Reshaping an antibody against a YbaB/EbfC family protein

The surface this antibody covers has a helix near the target's N terminus, mixing charged, polar and aromatic side chains, and a hydrophobic patch that runs into an acidic C-terminal tail. The target is a YbaB/EbfC family nucleoid-associated protein from Glycomycetaceae, possibly just one domain of it.

Target: MSSEMDFKQQFQQQSRQVEEIAKSVEAEVSSDDSAVRVIVGAGGSIKDMELTHRAFQKSGAELGELIVDTLRKAERRVQEEMSSRMSEVFGRTISPDDLGRRPQDD

Starting antibody Fv: VH: EVQLQQSGAELARPGASVKLSCKASGYFFIFYPMQWVKQRPGQGLEWIGAIYPLDGSTRYIQNFKGKATLTADKSSSTAYMQLSSLASEDSAVYYCARAVTSAWFGGLRYWGQGTSVTVSS VL: DIVMTQSPASLSMAIGEKVTIRCITSTDVEDFLNWYQQKPGEPPKLLISEATSLLPGVPSRFSSSGYGTDFVFTIENMLSEDVADYYCLQSSSPEPTFGGGTKLEIK

The predicted pose of the binder on its target:
């Protein structure tokens, strides 16, 4: 049926776009003082973390807090980018909350 | 890693209902249809239906319309199948599964461990 | 519904022999034909998608060919770990259907 074929082709195209976005979206965030730089991917995965000389001037507690804060900023940025790009694919608003409960954290 | 964790075995009486769950992890739940498959003891595989968590849309093979009801909870990344008016032929292992990609049509790559439902009087 | 005719229903083979399983569809499914292995107590495992594409980690002794309505699944040099039930699945339509299965045993 031609309408079934059109539906299948549209869904397959959307599927390819979803997969591409999931692979490609990253956020690189540095702390305000540039002591910490992280790269976080679409799955919440930490792809890179760099600590500069300024990091080694901090106490362990200060550095730990800064790393957590920097990661949280990077994750928010990834979720916002994912939301924006997915909204374009589906022609509807997809909020960061729709993405925020990802099961990858298991 | 994509994982599908299903709820535990169910023992039910004829005429009752059961609700099976499938908790997804390792991927963006709302973009991938969750599909369900039945296998009676010593028998082959039978596709039941699927739900697209993004918009809640569902598809069912004719034999399961009225028997199975699929729902999804986006906040917990969990899909559900309710089986109603249980009879002996509903005794089976039920699997949730996800395709290779987010396409509605595709080979089922990821499978839950299965939930056994036993209907006895 | 697309009717799937899978043959044979059972097959006994010696280690090292070639296994051949056939799947015929009632309607043209292009290359949307998939092959599964299922061992007792386990969920099905996808071996081959879209007629010919081996999944990661699947040994090269497994292969499949076909397009449209006639598909062939092959195991070269059968091993004892290949004892299982095998299923084809068409995924061309919004309502996929499985073949009836093939029980593979050691002779």

Every structure and binding effect described here is a computational prediction, not a measurement. Residues are numbered sequentially along each chain, and heavy and light denote the antibody's chains. Each variant is made from and compared with the parent sequence, the best design up to that point.

1. What comes of tyrosine in place of heavy Phe28, asparagine in place of light Glu30 and arginine in place of light Pro94? The original residues rest on target Met82, graze Lys8 and lie against Glu4, respectively. Result: The variant ranks worse. It has no reliable pose, so contacts cannot say which change is responsible.

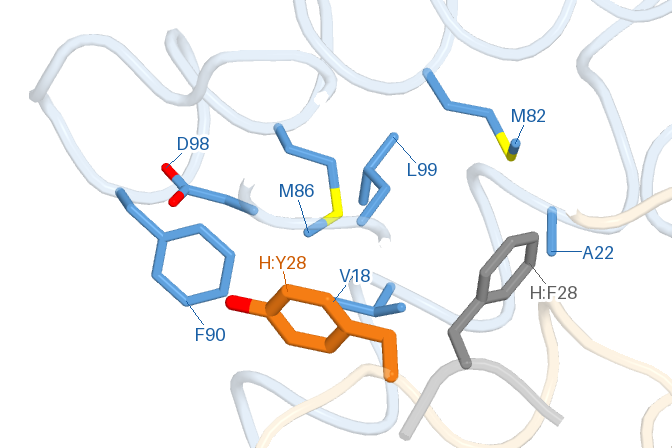
Tyrosine in place of heavy Phe28 near target Met82 and Leu99, with the old side chain gray, the new one orange and target residues blue. Each close-up shows one of several predicted models, with close polar atoms joined by dashes; the text counts only contacts that most of the models share.

2. How about phenylalanine in place of heavy Ala103, tyrosine in place of light Phe32 and asparagine in place of light Ser92? The alanine's backbone hydrogen-bonds to target Ser15, while both light residues contact target Lys8. Result: This ranks better and becomes the parent sequence. Heavy Phe103 keeps the backbone bond and lays its ring against target Lys8, Phe11 and Gln12, and both light positions still meet Lys8. Covering more of the helix plausibly helps, though the changes share the credit.

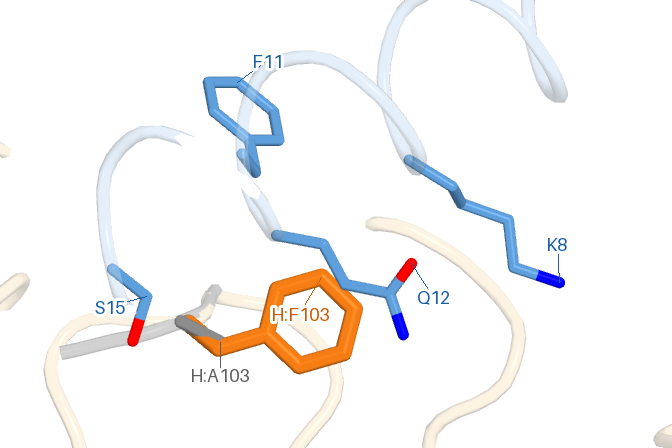
Phenylalanine in place of heavy Ala103, with target Lys8, Phe11, Gln12 and Ser15.

3. What follows from histidine in place of heavy Ile30, tyrosine in place of heavy Phe31 and threonine in place of heavy Ser102? Ile30 leans on target Asp98, and Ser102 hydrogen-bonds to target Ser15. Phe31 sits in the hydrophobic patch of target Val18, Met86, Phe90, Ile94 and Leu99. Result: The combination is computed to be strongly unfavorable, with no dependable pose. One possible cost is burying a hydroxyl among nonpolar side chains.

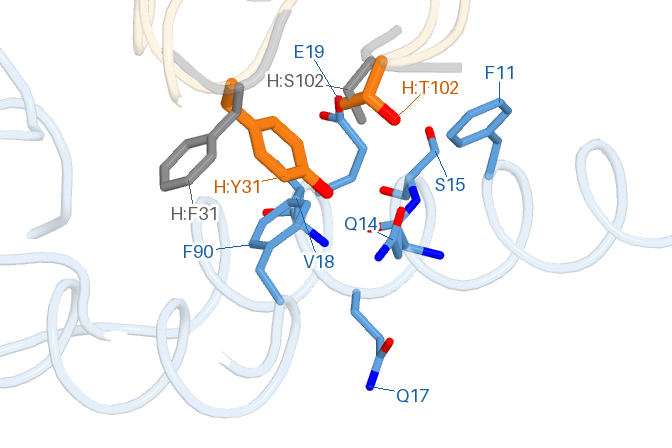
Tyrosine in place of heavy Phe31 and threonine in place of heavy Ser102, overlaid on the parent's pose near target Ser15, Val18 and Phe90.

4. What about phenylalanine in place of heavy Leu54, isoleucine in place of heavy Thr101 and aspartate in place of light Asn92? Leu54 touches target Phe90 and Ile94. Thr101 hydrogen-bonds to target Ser15 and rests on Glu19, while Asn92 bonds to target Lys8. Result: It ranks far worse, and its placement is uncertain. Aspartate could in principle pair with the lysine, but isoleucine removes a hydroxyl from a polar site and phenylalanine may crowd the patch.

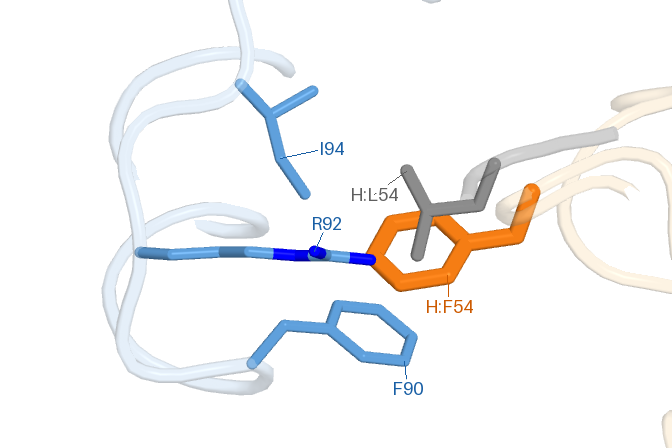
Phenylalanine in place of heavy Leu54, with target Phe90, Arg92 and Ile94.

5. How does the heavy chain fare with serine in place of Phe28, histidine in place of Thr101 and phenylalanine in place of Trp104? Phe28 now covers target Ala42, Met82 and Leu99, Thr101 meets target Ser15 and Glu19, and Trp104 lies on target Phe11. Result: Far worse is how this variant ranks, and no trustworthy pose emerges. Serine is probably too small to replace the ring's hydrophobic contact, although the other changes may matter too.

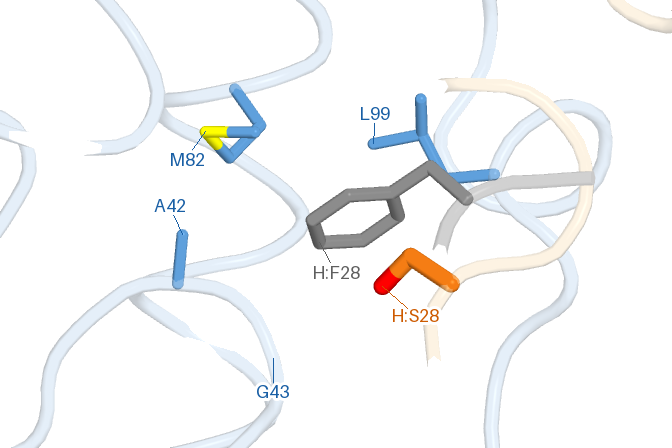
Serine in place of heavy Phe28, with target Ala42, Met82 and Leu99.

6. What happens with tyrosine in place of heavy Phe31, leucine in place of heavy Phe103 and serine in place of light Pro94? Phe31 occupies the patch, Phe103 spans target Lys8, Phe11 and Gln12, and Pro94 just brushes target Glu4. Result: The set is computed to be very unfavorable. With no reliable pose, the suspects are a buried hydroxyl and the loss of a flat ring against the helix.

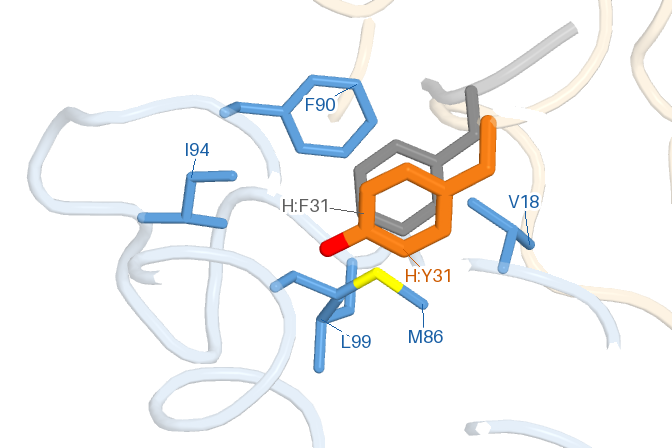
Tyrosine in place of heavy Phe31, among target Val18, Met86, Phe90, Ile94 and Leu99.

7. What does tyrosine do in place of heavy Phe28, Trp104 and Phe105 together? Phe28 contacts target Ala42, Met82 and Leu99, while Trp104 and Phe105 rest on target Phe11 and Lys8, respectively. Result: The variant ranks better, and all three are carried forward. Heavy Tyr28 stays on Met82 and Leu99 and hydrogen-bonds to the backbone of target Gly43. Heavy Tyr104 remains on Phe11, and Tyr105 reaches both Lys8 and Phe11. A hydroxyl with a partner may help, but Tyr28 also appeared in variant 1, so its surroundings or companion changes seem to matter.

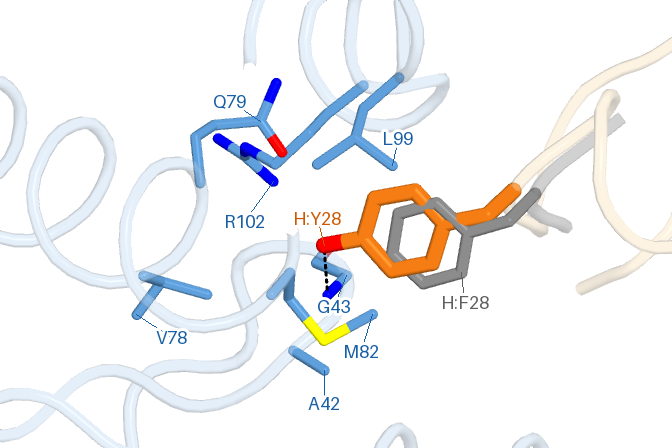
Tyrosine in place of heavy Phe28, with target Ala42, Gly43, Met82 and Leu99.

8. What is the effect of tryptophan in place of heavy Phe31 and phenylalanine in place of heavy Tyr104? The former residues sit in the patch and on target Phe11, respectively. Result: This pair ranks much worse and cannot be placed with confidence. Tryptophan may be too bulky for the patch, and position 104 loses its polar group.

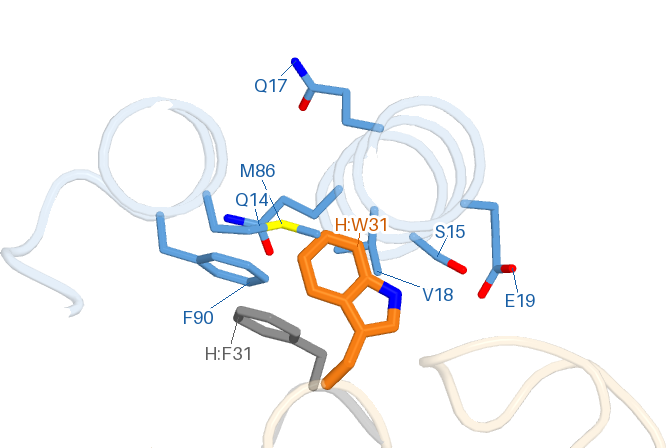
Tryptophan in place of heavy Phe31, overlaid on the parent's pose near target Val18, Met86 and Phe90.

9. And arginine in place of heavy Phe103, with isoleucine in place of heavy Tyr104? Both rings touch target Phe11, and Phe103 also covers target Lys8 and Gln12. Result: The changes are computed to be strongly unfavorable, leaving no dependable pose. Removing the rings likely strips packing from Phe11, and arginine would bring positive charge near Lys8.

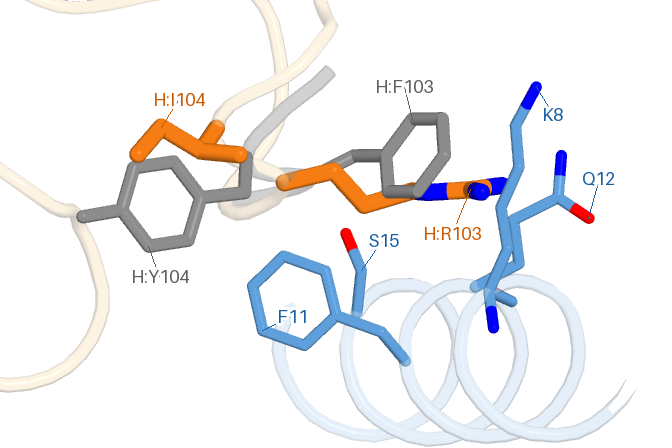
Arginine and isoleucine in place of heavy Phe103 and Tyr104, overlaid on the parent's pose near target Lys8 and Phe11.

10. What comes of methionine in place of heavy Gly26, alanine in place of heavy Thr101 and tryptophan in place of heavy Tyr105? Gly26 grazes target Pro103, Thr101 rests on target Glu19, and Tyr105 meets target Lys8 and Phe11. Result: The variant ranks worse. Heavy Met26 settles against target Pro103, but Ala101 only skims target Ser15, and Trp105 keeps Phe11 without Lys8. Heavy Phe103 loses its backbone bond to Ser15, and heavy Tyr104 leaves Phe11. These losses on the helix apparently outweigh gains elsewhere, such as heavy Arg59 reaching target Phe7.

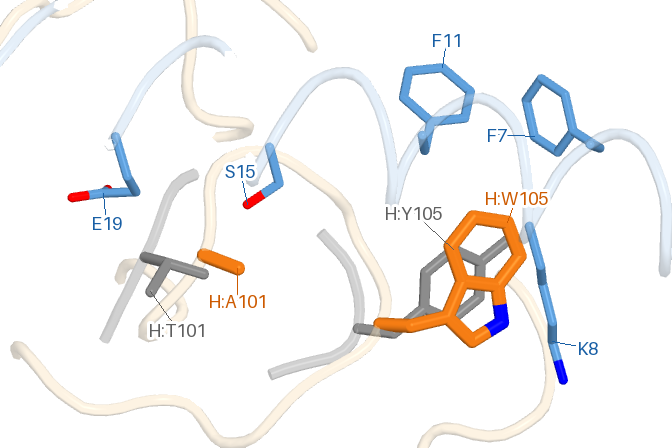
Tryptophan in place of heavy Tyr105 and alanine in place of heavy Thr101, with target Lys8, Phe11, Ser15 and Glu19.

11. How about methionine in place of heavy Tyr27, tyrosine in place of heavy Phe31 and tryptophan in place of heavy Tyr105? Tyr27 scarcely contacts target Pro103, Phe31 fills the patch, and Tyr105 lies on target Lys8 and Phe11. Result: It ranks far worse, without a credible pose. Tyr31 recurs from variants 3 and 6, strengthening the suspicion that the patch resists a hydroxyl.

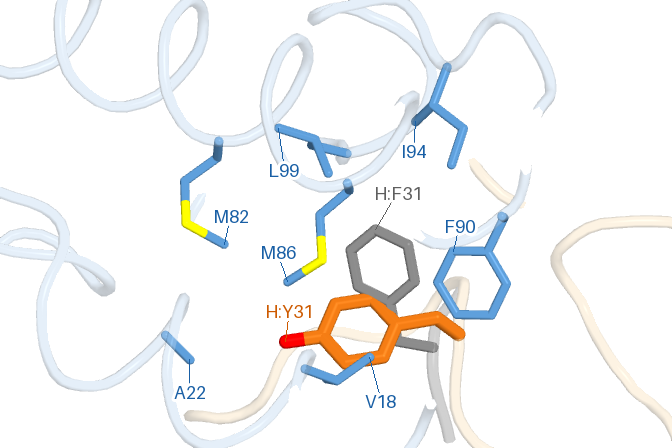
Tyrosine in place of heavy Phe31, overlaid on the parent's pose among target Val18, Met86, Phe90 and Leu99.

12. What follows from isoleucine in place of heavy Phe31, threonine in place of heavy Phe103 and tryptophan in place of light Tyr32? The phenylalanines cover the patch and the helix, while Tyr32 rests on target Lys8 and hydrogen-bonds to Gln12. Result: The prediction is strongly unfavorable, and the pose is unresolved. Smaller, branched side chains probably cannot cover what the two rings did.

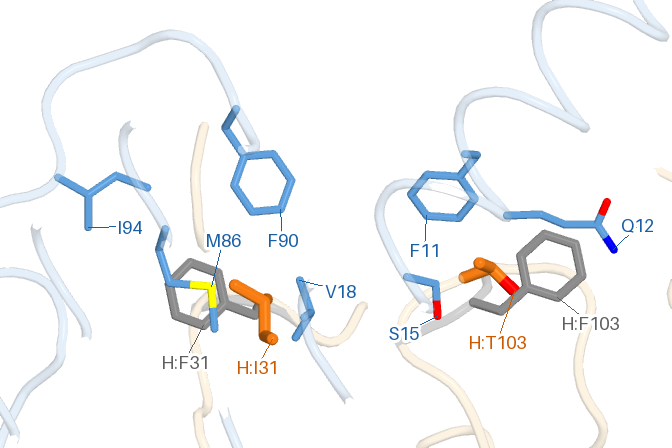
Isoleucine and threonine in place of heavy Phe31 and Phe103, overlaid on the parent's pose near target Phe11, Met86 and Phe90.

13. What about leucine in place of heavy Phe31 and tryptophan in place of heavy Tyr52? Phe31 is deep in the patch, whose Phe90 is only brushed by Tyr52. Result: This variant ranks much worse, with no reliable placement. Leucine is nonpolar, so the patch may need phenylalanine's shape as well, though Trp52 could also be at fault.

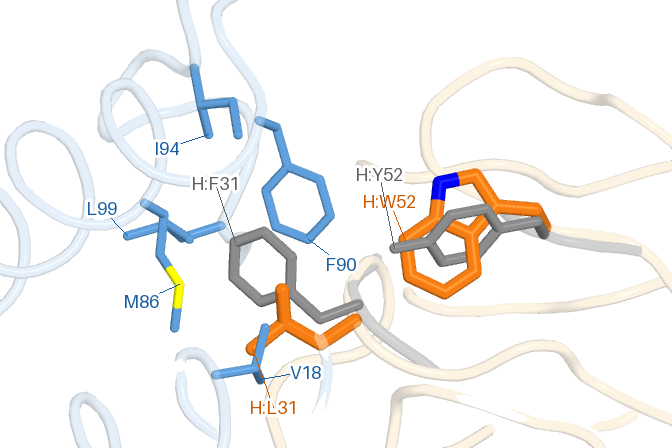
Leucine and tryptophan in place of heavy Phe31 and Tyr52, overlaid on the parent's pose near target Met86, Phe90 and Ile94.

14. How does the heavy chain take phenylalanine in place of both Pro33 and Tyr52, plus threonine in place of Ala99? Tyr52 grazes target Phe90, and the others have no consistent target contact. Result: The trio is computed to be favorable and enters the parent sequence. Heavy Phe52 now rests on Phe90, Phe33 skims target Phe11, and Thr99 still makes no steady contact. Heavy Lys74 also gains a salt bridge to target Asp98. Dropping the hydroxyl may let ring 52 sit closer, but that change is not tested alone.

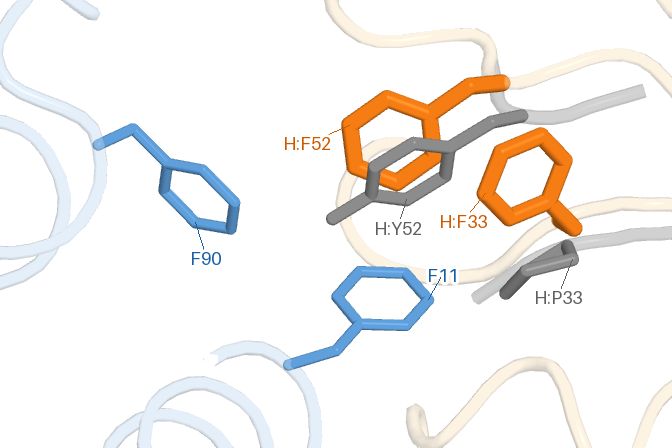
Phenylalanine in place of heavy Tyr52 and Pro33, with target Phe11 and Phe90.

15. What happens with threonine in place of both heavy Ile30 and light Ser53? Ile30 leans on target Asp98, and Ser53 has no regular contact. Result: The variant ranks better, and both changes are kept. Heavy Thr30 hydrogen-bonds to the backbone of target Asp98, Leu99 and Gly100, while light Thr53 stays off the interface. Heavy Gly26 and Tyr28 gain contacts with target Arg101, although heavy Lys74 loses its salt bridge. A small hydroxyl-bearing side chain likely suits the tail's exposed backbone.

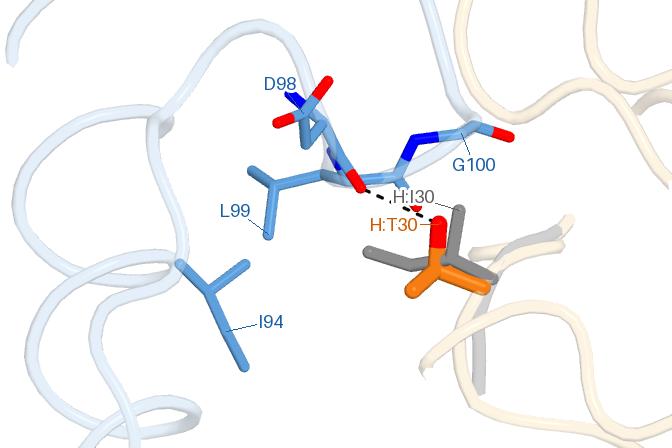
Threonine in place of heavy Ile30, with target Asp98, Leu99 and Gly100.

16. What is the effect of aspartate in place of heavy Gly26, isoleucine in place of heavy Thr30 and asparagine in place of heavy Phe52? Gly26 bonds through its backbone to target Arg101 and Asp106, Thr30 holds the tail's backbone, and Phe52 lies on target Phe90. Result: It ranks far worse. Heavy Asp26 and Asn52 make no steady contact, and Ile30 merely leans on target Asp98. Heavy Phe29 loses a backbone bond to target Gly100, and heavy Lys74 nears the like-charged target Arg92. The likely cost is loosening the tail and the patch together.

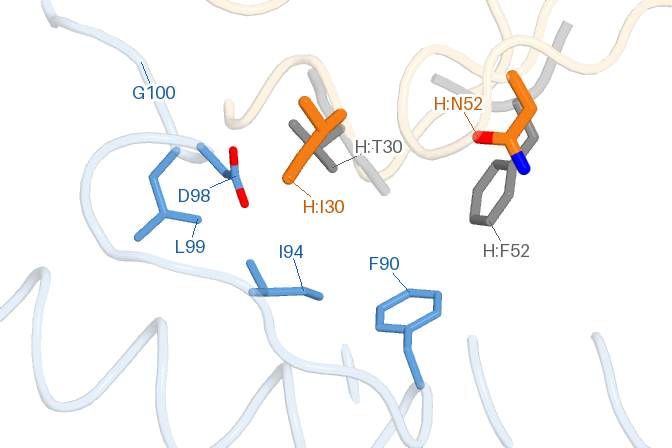
Isoleucine and asparagine in place of heavy Thr30 and Phe52, with target Phe90, Asp98, Leu99 and Gly100.

The best design overall is variant 15, which accumulates the changes of variants 2, 7, 14 and 15. It ranks far better than the start, and its interface is predicted with confidence.

Final design: VH: EVQLQQSGAELARPGASVKLSCKASGYYFTFYFMQWVKQRPGQGLEWIGAIFPLDGSTRYIQNFKGKATLTADKSSSTAYMQLSSLASEDSAVYYCARTVTSFYYGGLRYWGQGTSVTVSS VL: DIVMTQSPASLSMAIGEKVTIRCITSTDVEDYLNWYQQKPGEPPKLLISEATTLLPGVPSRFSSSGYGTDFVFTIENMLSEDVADYYCLQSNSPEPTFGGGTKLEIK

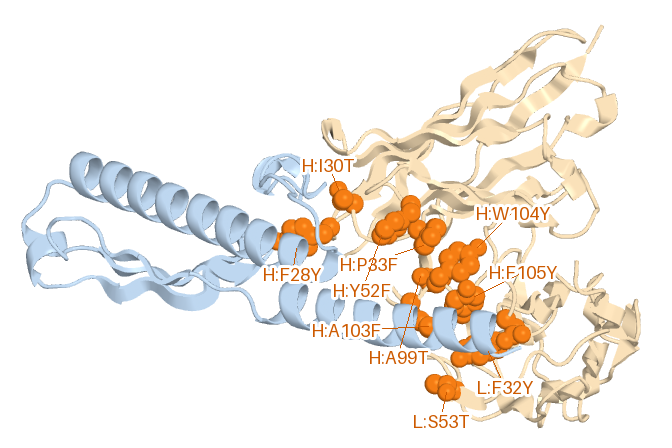
The final complex, with the target pale blue, the antibody pale orange and side chains that differ from the start as orange spheres.

So what does this target want? Changes always came in groups, so preferences at single positions are inferences. At the hydrophobic patch, the predictions favor phenylalanine at heavy 31, flanked by heavy Phe52 and Leu54 on target Phe90. Every variant replacing Phe31, whether with something larger, smaller or more polar, ranks far worse. Nearby, heavy Tyr28 combines packing on target Met82 and Leu99 with a hydrogen bond to Gly43.

Along the N-terminal helix, they favor aromatic rings at heavy 103 and 105 and light 32, covering target Lys8, Phe11 and Gln12, with tyrosine kept at heavy 104. The polar spots on this helix are served by heavy Tyr32, Thr101 and Ser102 around target Ser15 and Glu19, and by light Asn92 at Lys8.

At the tail, they favor backbone hydrogen bonds from heavy Gly26, Phe29 and Thr30. The things to avoid are replacing heavy Phe31 or Thr101, trading the rings at heavy 28, 52 and 103 for small or charged side chains, and enlarging heavy Gly26.